The starting design is an antibody Fv modelled against a surface antigen domain-containing protein from Streptomyces. Its heavy chain lies across several strands of the target, and its light chain reaches the neighbouring loops.

Target sequence: MTAGALAVLSVLLSVPSAEATGSAARQGNRITVYGSGLHVDSVTTARTPHRIHAQALLTLREKNGKRKRNLRGWTSADTNGDTDHTSWSINENFPNGSRLCTEWKDLSGQILPGMACMIIHR

Starting design: VH: EVQLVESGAEVKKPGSSVKVSCKASGGNFRFHYFSWVRQAPGQGLEWMGRIHSFFRIIRYAQKFQGRVTITADESTSTAYMELSSLRSEDTAVYYCARTRDEQPHSAMGYWGQGTTVTVSS VL: QSALTQPASVSGSLGQSVTISCTGTSSDSGRLLYVSWYQQHPGKAPNLMIYDSTRASGVSNRFSGSKSGNTASLTISGLQAEDEADYYCSSITLSGKVVFGGGTKLTVL

Predicted starting complex, target first:
């Protein structure tokens, strides 16, 4: 999802609002950040395989992975096929180098593998 | 600030359909759940269903499955609920509601003013 | 026939505290997940008061929510006349559907 940045920005400069800043995935967990520069409009996250009543967490983290704070608490998901989805509206500017990550847990509270992160930069 | 403005009151005959609109402003329409909740006179709140405006994932309450259709149009920032095969017991106030930006997809933080639908012959 | 059971009515005197219960079941449709509380005055749309244990923006700290086992509770301290309203709990099923409790009429004496 990095692929669209140059061409998408050229085409979408005349179109207002949320455009994917970038996407990253790890072990079935995908984070997508929508925004421009240091501004984040929204974050979506998806996880495969599906888990019954899986929940996602959005955190702000330091480069070393240490959690600075929760941006959004544990949030339920909707399932489409074998994938769980959730989204958050953020509408916030972040310092250059900020790291936004998503994690998932199942109904039992077990943290699922695959924390995915995106770096917010100029 | 987020505002939800619903379409005006309607009087309908049994067997017909009604489509209520909910225009959102003051926020990003994208990436939110929009729910429809009704309340018959003197009764409690009854959730009908919801749609995610971006993922287009829809859930309906079992009671309304087959009679209700919920849609969303990002280009006009409007959510819709259509209820078919109307009966007198469908007389109610119909609310649209949107979830909060920062918390669970069931916490309805923003509500429309309500649309009164009266079903009478 | 809500899967979430609330008392039909609760009363309390000015300045006292009152607790409104919301009891679910172990079934999917009655499980207490992401409990929210709404206040509704006559003729008005519902107003979100509590989601999980968090007060919604602008809600007085006299309102608090908690959950223990399969019962959620809304506690209103320092009762005031304007607290007289209907109160609804809600929860989400495992399949992502929302369920409301039957509602509780709070009378301030």
């Amino acid at each position: 999802m990095t692929a669209g940045a140059l061409a998408v920005l050229s085409v979408l400069l005349s179109v207002p609002s949320a455009e994917a800043t970038g996407s990253a995935a790890r072990q079935g967990n995908r984070i997508t950040v929508y925004g421009s520069g240091l501004h984040v409009d929204s974050v979506t996250t998806a996880r495969t395989p599906h888990r019954i009543h899986a929940q996602a967490l959005l955190t702000l983290r330091e480069k070393n992975g240490k959690r600075k704070r929760n941006l959004r608490g544990w949030t339920s998901a909707d399932t489409n096929g074998d994938t769980d989805h959730t989204s958050w509206s953020i509408n916030e500017n972040f310092p250059n180098g900020s790291r936004l990550c998503t994690e998932w847990k199942d109904l039992s509270g077990q943290i699922l593998p695959g924390m995915a992160c995106m770096i917010i930069h100029r | 600030e987020v505002q939800l403005v619903e379409s005006g009151a309607e009087v309908k005959k049994p067997g017909s359909s009604v489509k209520v609109s909910c225009k959102a402003s003051g926020g990003n329409f994208r990436f939110h759940y929009f729910s429809w909740v009704r309340q018959a006179p003197g009764q409690g709140l009854e959730w009908m269903g919801r749609i995610h405006s971006f993922f287009r994932i829809i859930r309906y309450a079992q009671k309304f499955q087959g009679r209700v259709t919920i849609t969303a149009d990002e280009s006009t920032s409007t959510a819709y609920m259509e209820l078919s095969s109307l009966r007198s017991e469908d007389t109610a106030v119909y609310y649209c509601a949107r979830t909060r930006d920062e918390q669970p997809h069931s916490a309805m933080g923003y509500w429309g003013q309500g649309t009164t639908v009266t079903v009478s012959s | 026939q809500s899967a979430l059971t609330q008392p039909a009515s609760v009363s309390g005197s000015l300045g006292q505290s009152v607790t409104i219960s919301c009891t679910g079941t172990s079934s999917d449709s009655g499980r207490l997940l992401y409990v929210s509380w709404y206040q509704q005055h006559p003729g008005k749309a519902p107003n979100l008061m509590i989601y999980d244990s968090t007060r919604a923006s602008g809600v007085s700290n006299r309102f608090s929510g908690s959950k223990s086992g399969n019962t959620a509770s809304l506690t209103i301290s320092g009762l005031q006349a304007e607290d007289e309203a209907d109160y609804y709990c809600s929860s989400i099923t495992l399949s992502g559907k929302v369920v409301f409790g039957g509602g509780t009429k709070l009378t301030v004496l």

None of these designs has been made or tested, and both their structures and their effects on binding are computed predictions. Numbering is sequential along each chain and follows no antibody scheme.

Heavy-chain Phe31, Phe54 and Phe55 together cover a patch formed by target Tyr34, Ser42, Thr44 and His85 through Ser87. Heavy-chain Tyr33, Arg50 and Ile57 gather around target Asp78, while CDR-H3 rests against target Arg72, Thr75 and Ser89. Light-chain Leu33 and Leu94 meet target His53, and light-chain Tyr34 hydrogen-bonds to target Gln55 and the backbone of Trp74 and Ser76.

The first design carries heavy-chain F55Q/D101Y. Phe55 lies against target Thr44, His85, Thr86 and Ser87, and Asp101 against target Ser89. Predicted binding is much weaker, so the starting design remains the template, the best so far and the base for further mutations. The model cannot place the variant with confidence. Losing an aromatic face over the strands is a plausible cause, but the bulky new tyrosine could also contribute.

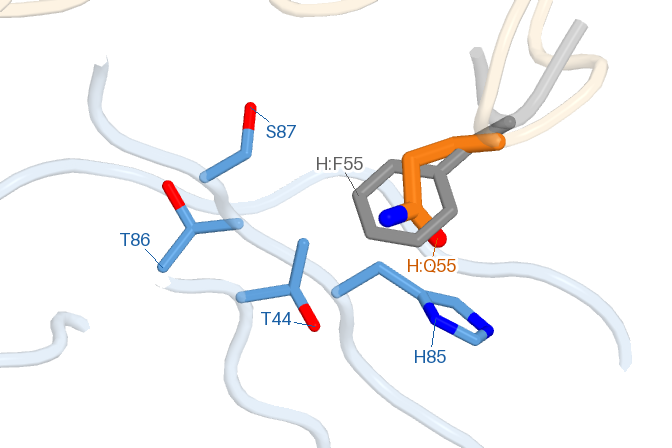
Heavy-chain F55Q is shown with the old side chain in gray, the new one in orange, and target Thr44, His85, Thr86 and Ser87 in blue. Throughout, dashed lines are the polar contacts of just the one model drawn; a bond that most other predictions lack is treated as absent in the text.

Heavy-chain E102D/H105N changes CDR-H3, where Glu102 touches target Arg72 and His105 touches target Thr75. The modelled interaction gets stronger, and this design becomes the template. Asn105 hydrogen-bonds to target Thr86 and the backbone of Ser76, while Asp102 only grazes target Arg72, Thr75 and Trp88. Elsewhere, heavy-chain Arg50 loses its salt bridge to target Asp78, and heavy-chain His52 its hydrogen bond to target Ser87. The asparagine's bonds may outweigh these losses, though neither mutation is tried alone here.

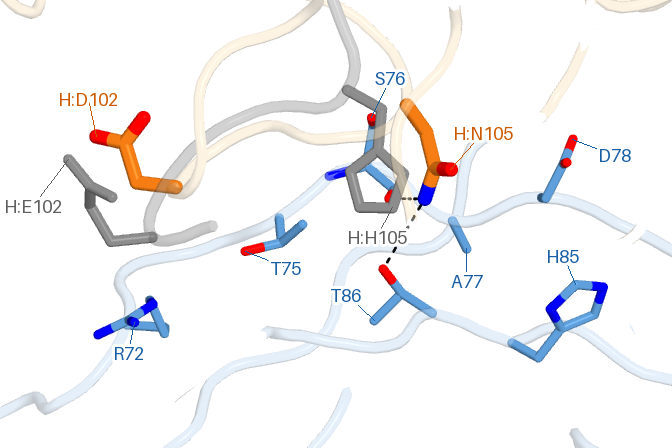
Heavy-chain E102D/H105N is shown with target Arg72, Thr75, Ser76 and Thr86.

Next comes heavy-chain F31D/R56Q. In the template, Phe31 of CDR-H1 rests on target Ser42 and Ser87, and Arg56 of CDR-H2 has no lasting contact. By the model, this design is far less likely to bind, and it is set aside. No reliable pose emerges. Putting a charge where a ring covers the strands is probably costly, although an indirect role for Arg56 cannot be excluded.

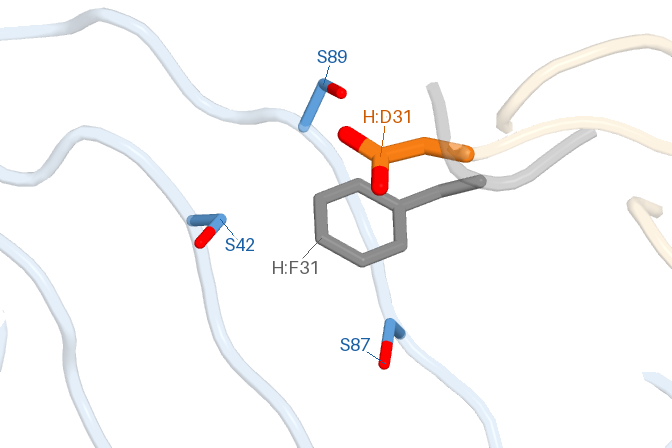
Heavy-chain F31D is shown with target Ser42, Ser87 and Ser89.

Heavy-chain I57Q/N105P replaces an isoleucine that brushes target Asp78 and His85, along with the asparagine bonded to target Ser76 and Thr86. Predicted binding is sharply reduced, and the template stays. The variant's placement is uncertain, so its contacts offer no explanation. Proline cannot make the asparagine's side-chain hydrogen bonds and may distort CDR-H3, but its effect cannot be separated from the glutamine's.

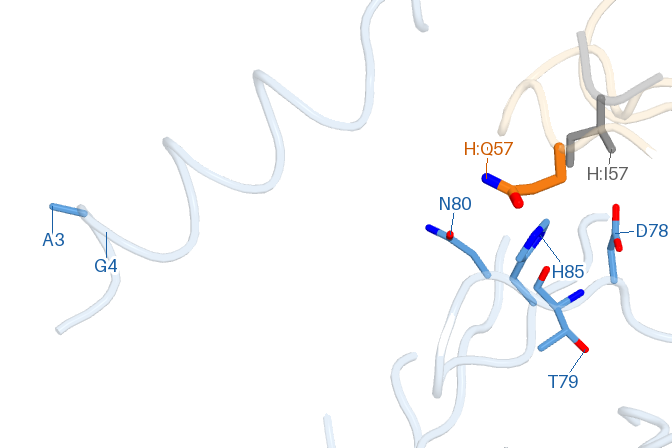
Heavy-chain I57Q is shown with target Asp78, Thr79, Asn80 and His85.

The following design pairs heavy-chain D102E with light-chain G96Y in CDR-L3. Asp102 makes only glancing contact with target Arg72, Thr75 and Trp88, and Gly96 makes none that persists. Predicted binding is improved, and both mutations are carried forward. Tyr96 sits against target His50, Ile52, His53, Asp78 and Thr79 and hydrogen-bonds to the His53 backbone. The restored Glu102 remains peripheral, while the salt bridge from heavy-chain Arg50 to target Asp78 returns. The tyrosine may help by filling the space between a target loop and strand, though this design does not isolate it.

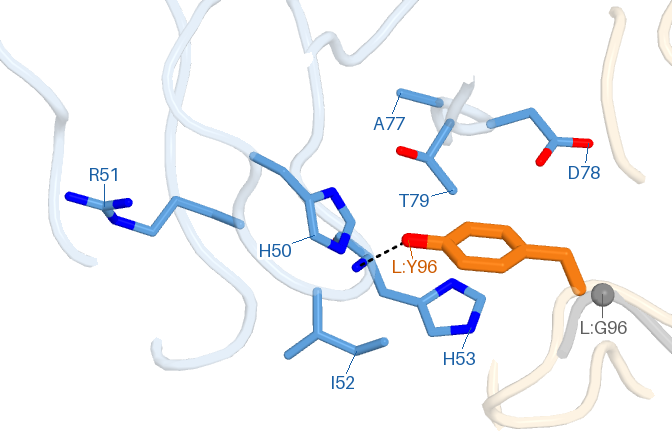
Light-chain G96Y is shown with target His50, Ile52, His53, Asp78 and Thr79.

Heavy-chain R59A is then combined with light-chain Y96L. Arg59 forms a salt bridge with target Asp78 and a hydrogen bond to the Thr79 backbone, and Tyr96 spans from those residues to the His53 loop. The modelled interaction gets much weaker, and neither mutation is kept. Ala59 no longer holds the target, and Leu96 reaches only target Asp78 and Thr79. Heavy-chain Phe31 also loses its backbone bond to target Ser87. Both mutations thin the same region of the interface, so both may matter.

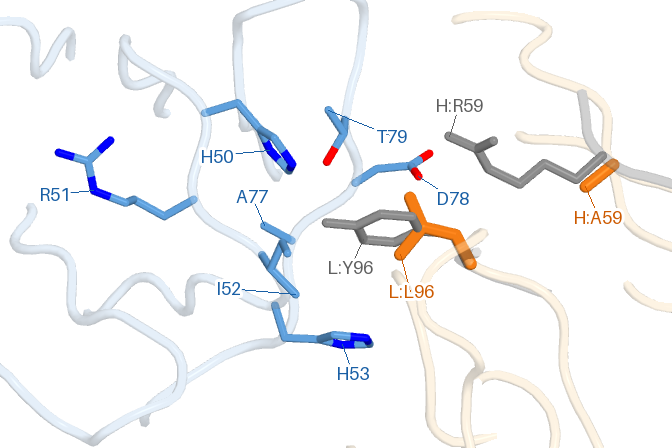
Light-chain Y96L and heavy-chain R59A are shown with target His50, His53, Asp78 and Thr79.

In light-chain Y34N/L94M, the outgoing Tyr34 of CDR-L1 leans on target Gln55 and Ser76, and Leu94 of CDR-L3 skims target Ile52 and His53. This design is more likely to bind, by the model, and takes over as the template. Asn34 hydrogen-bonds to target Ser76. Met94 contacts target His53 and Leu107, and its backbone bonds to His53. These gains may together offset the loss of the bond between heavy-chain Asn105 and target Thr86.

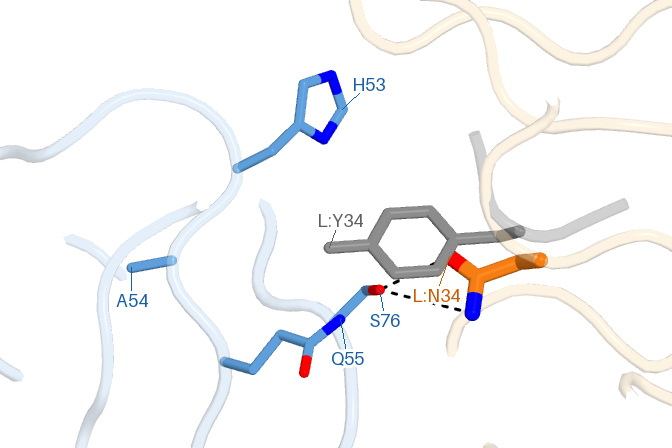
Light-chain Y34N is shown with target His53, Ala54, Gln55 and Ser76.

Heavy-chain N105H alters a residue that now touches target Ser76 and hydrogen-bonds to its backbone. Predicted binding is essentially unchanged, and the template keeps Asn105. Histidine makes the same bond and adds contact with target Asp78. Either polar side chain appears to serve in this setting, which cautions against crediting asparagine alone for the earlier gain.

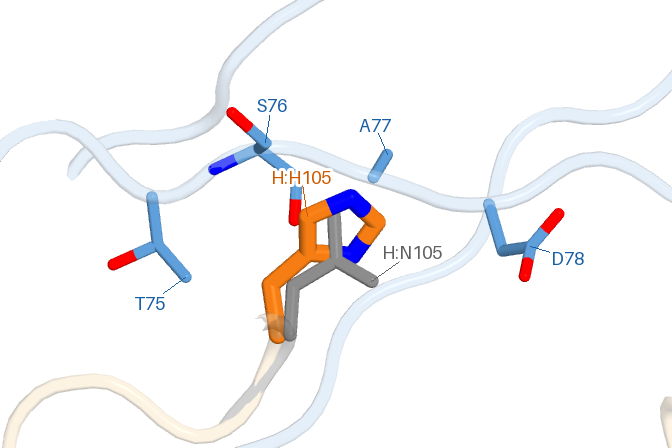
Heavy-chain N105H is shown with target Thr75, Ser76, Ala77 and Asp78.

Another design joins heavy-chain N105H to light-chain M94L, changing both the asparagine at target Ser76 and the methionine at target His53 and Leu107. The modelled interaction holds about level, and the template stands. His105 behaves as before. Leu94 keeps the backbone bond to target His53 but lacks the methionine's packing, which suggests that this packing adds little.

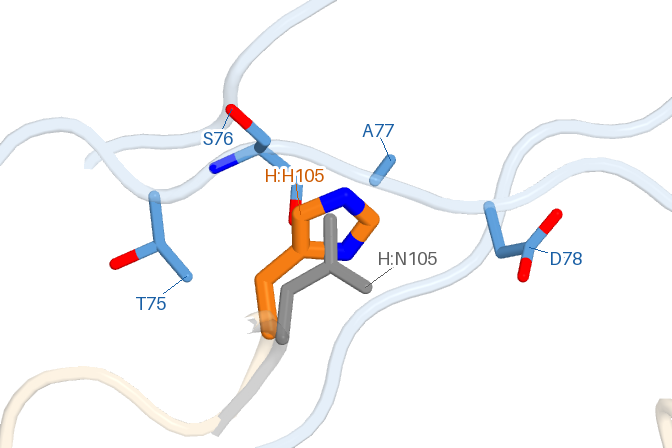
Heavy-chain N105H from this paired design is shown with target Thr75 through Asp78.

Heavy-chain P104S replaces a CDR-H3 proline that nestles against target Thr75 and Trp88. Predicted binding is stronger, and Ser104 enters the template. The serine hydrogen-bonds to the backbone of target Ser87. Further heavy-chain contacts appear too: Asp101 pairs backbone to backbone with target Ser89, Asn28 bonds to target Ser42, and Phe54 meets target Tyr34. Serine supplies a hydroxyl and a freer backbone, which probably lets the loop settle along the strand.

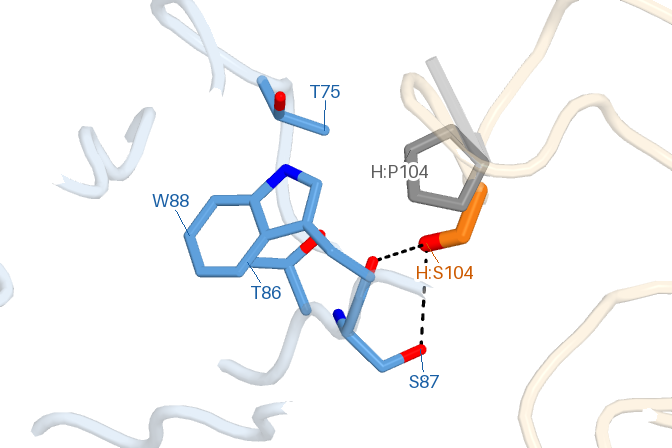
Heavy-chain P104S is shown with target Thr75, Thr86, Ser87 and Trp88.

Heavy-chain F55Y adds a hydroxyl to the ring covering target Thr44 and His85 through Ser87. By the model, the design is about as likely to bind, so Phe55 stays. Of those partners, Tyr55 retains only His85. Nearby contacts reshuffle, with heavy-chain Asn28 trading a bond to target Asp41 for one to Ser89. Gains and losses seem to cancel, suggesting that either ring is tolerated.

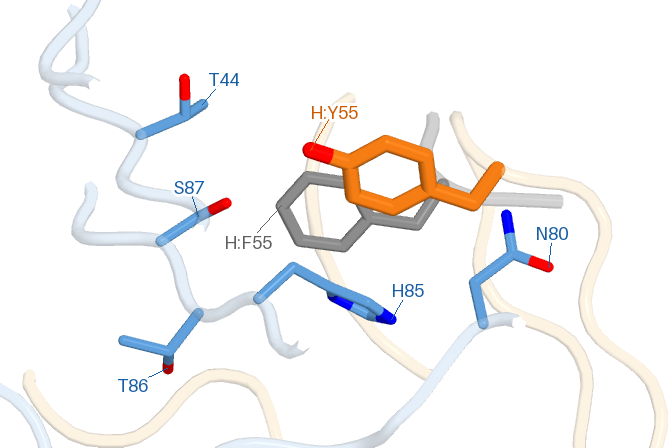
Heavy-chain F55Y is shown with target Thr44, Asn80, His85, Thr86 and Ser87.

Light-chain Y96L is now tried alone. The template's Tyr96 contacts target His50, His53, Asp78 and Thr79 and bonds to the His53 backbone. Predicted binding is greatly reduced, and tyrosine is retained. Leu96 touches only target His53 and Asp78, without the hydrogen bond, and heavy-chain Arg50 loses its salt bridge. Leucine is apparently too short and too nonpolar to do the same work, even with heavy-chain Arg59 present.

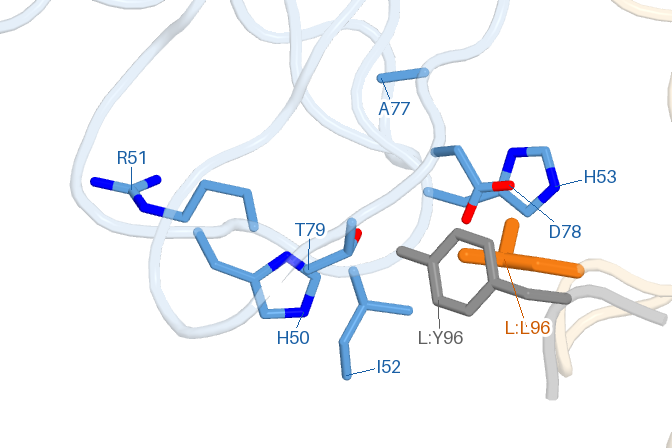
Light-chain Y96L is shown with target His50, His53, Asp78 and Thr79.

Heavy-chain Y33E comes together with light-chain M94K. Tyr33 lies against target Asp78 and hydrogen-bonds to it, while Met94 meets target His53 and Leu107. The model makes this design much less likely to bind, and both mutations are dropped. No dependable pose is found. Glutamate would plausibly repel target Asp78, and lysine would bring charge near the hydrophobic target Leu107, but their shares of the loss are unknown.

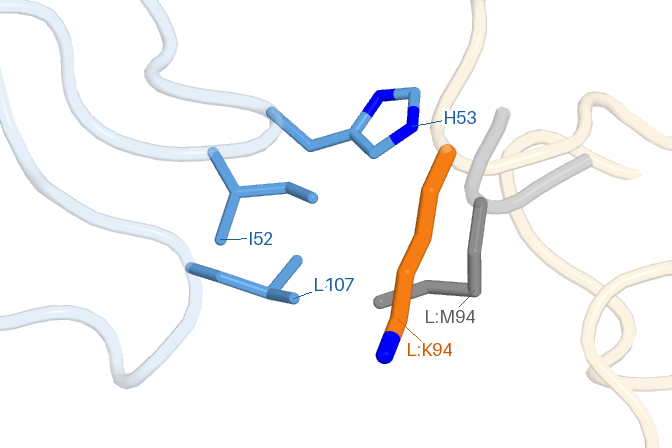
Light-chain M94K is shown with target Ile52, His53 and Leu107.

Light-chain Y96F removes just the hydroxyl from the tyrosine that bonds to the target His53 backbone and touches His50, Asp78 and Thr79. Predicted binding is weaker, and the template is unchanged. Phe96 still contacts target His53, Asp78 and Thr79 but loses His50 and the hydrogen bond. The drop is smaller than with leucine, implying that ring and hydroxyl each contribute.

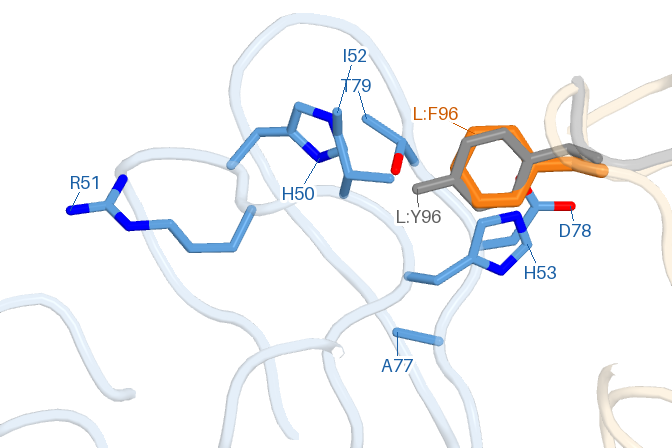
Light-chain Y96F is shown with target His50, His53, Asp78 and Thr79.

The best design overall differs from the start by heavy-chain P104S/H105N and light-chain Y34N/L94M/G96Y. Its predicted binding is much stronger than the starting design's, and its interface is modelled with confidence.

Final design: VH: EVQLVESGAEVKKPGSSVKVSCKASGGNFRFHYFSWVRQAPGQGLEWMGRIHSFFRIIRYAQKFQGRVTITADESTSTAYMELSSLRSEDTAVYYCARTRDEQSNSAMGYWGQGTTVTVSS VL: QSALTQPASVSGSLGQSVTISCTGTSSDSGRLLNVSWYQQHPGKAPNLMIYDSTRASGVSNRFSGSKSGNTASLTISGLQAEDEADYYCSSITMSYKVVFGGGTKLTVL

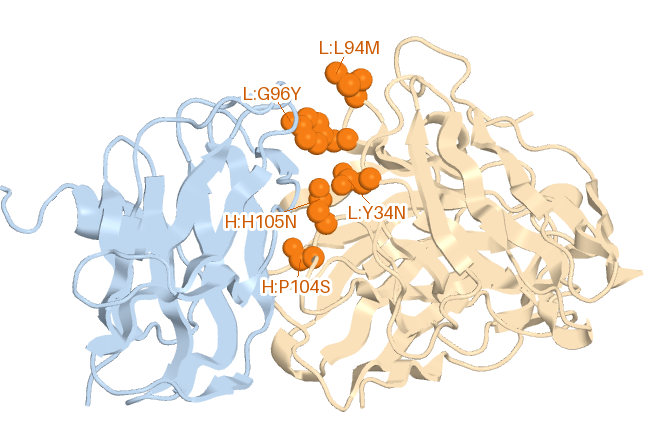
The whole final complex is shown with the target in pale blue, the binder in pale orange, and side chains that differ from the start as orange spheres.

Against this target, the predictions most clearly favor tyrosine at light-chain 96, spanning from the target's His53 loop to Asp78 and Thr79, and serine over proline at heavy-chain 104, bonded to the target's Ser87 backbone. The favored designs surround target Asp78 with hydrogen-bond donors and positive charge from heavy-chain Tyr33, Arg50 and Arg59, and cover the strands with aromatic rings at heavy-chain 31 and 55, though that evidence comes largely from contacts and paired mutations. Near target Ser76 they place polar side chains: asparagine at light-chain 34, and asparagine or histidine at heavy-chain 105. Light-chain 94 accepts methionine or leucine. The predictions argue against trimming light-chain Tyr96 and, less certainly, against acidic residues at heavy-chain 31 or 33, glutamine at heavy-chain 55 or 57, proline at heavy-chain 105, and lysine at light-chain 94.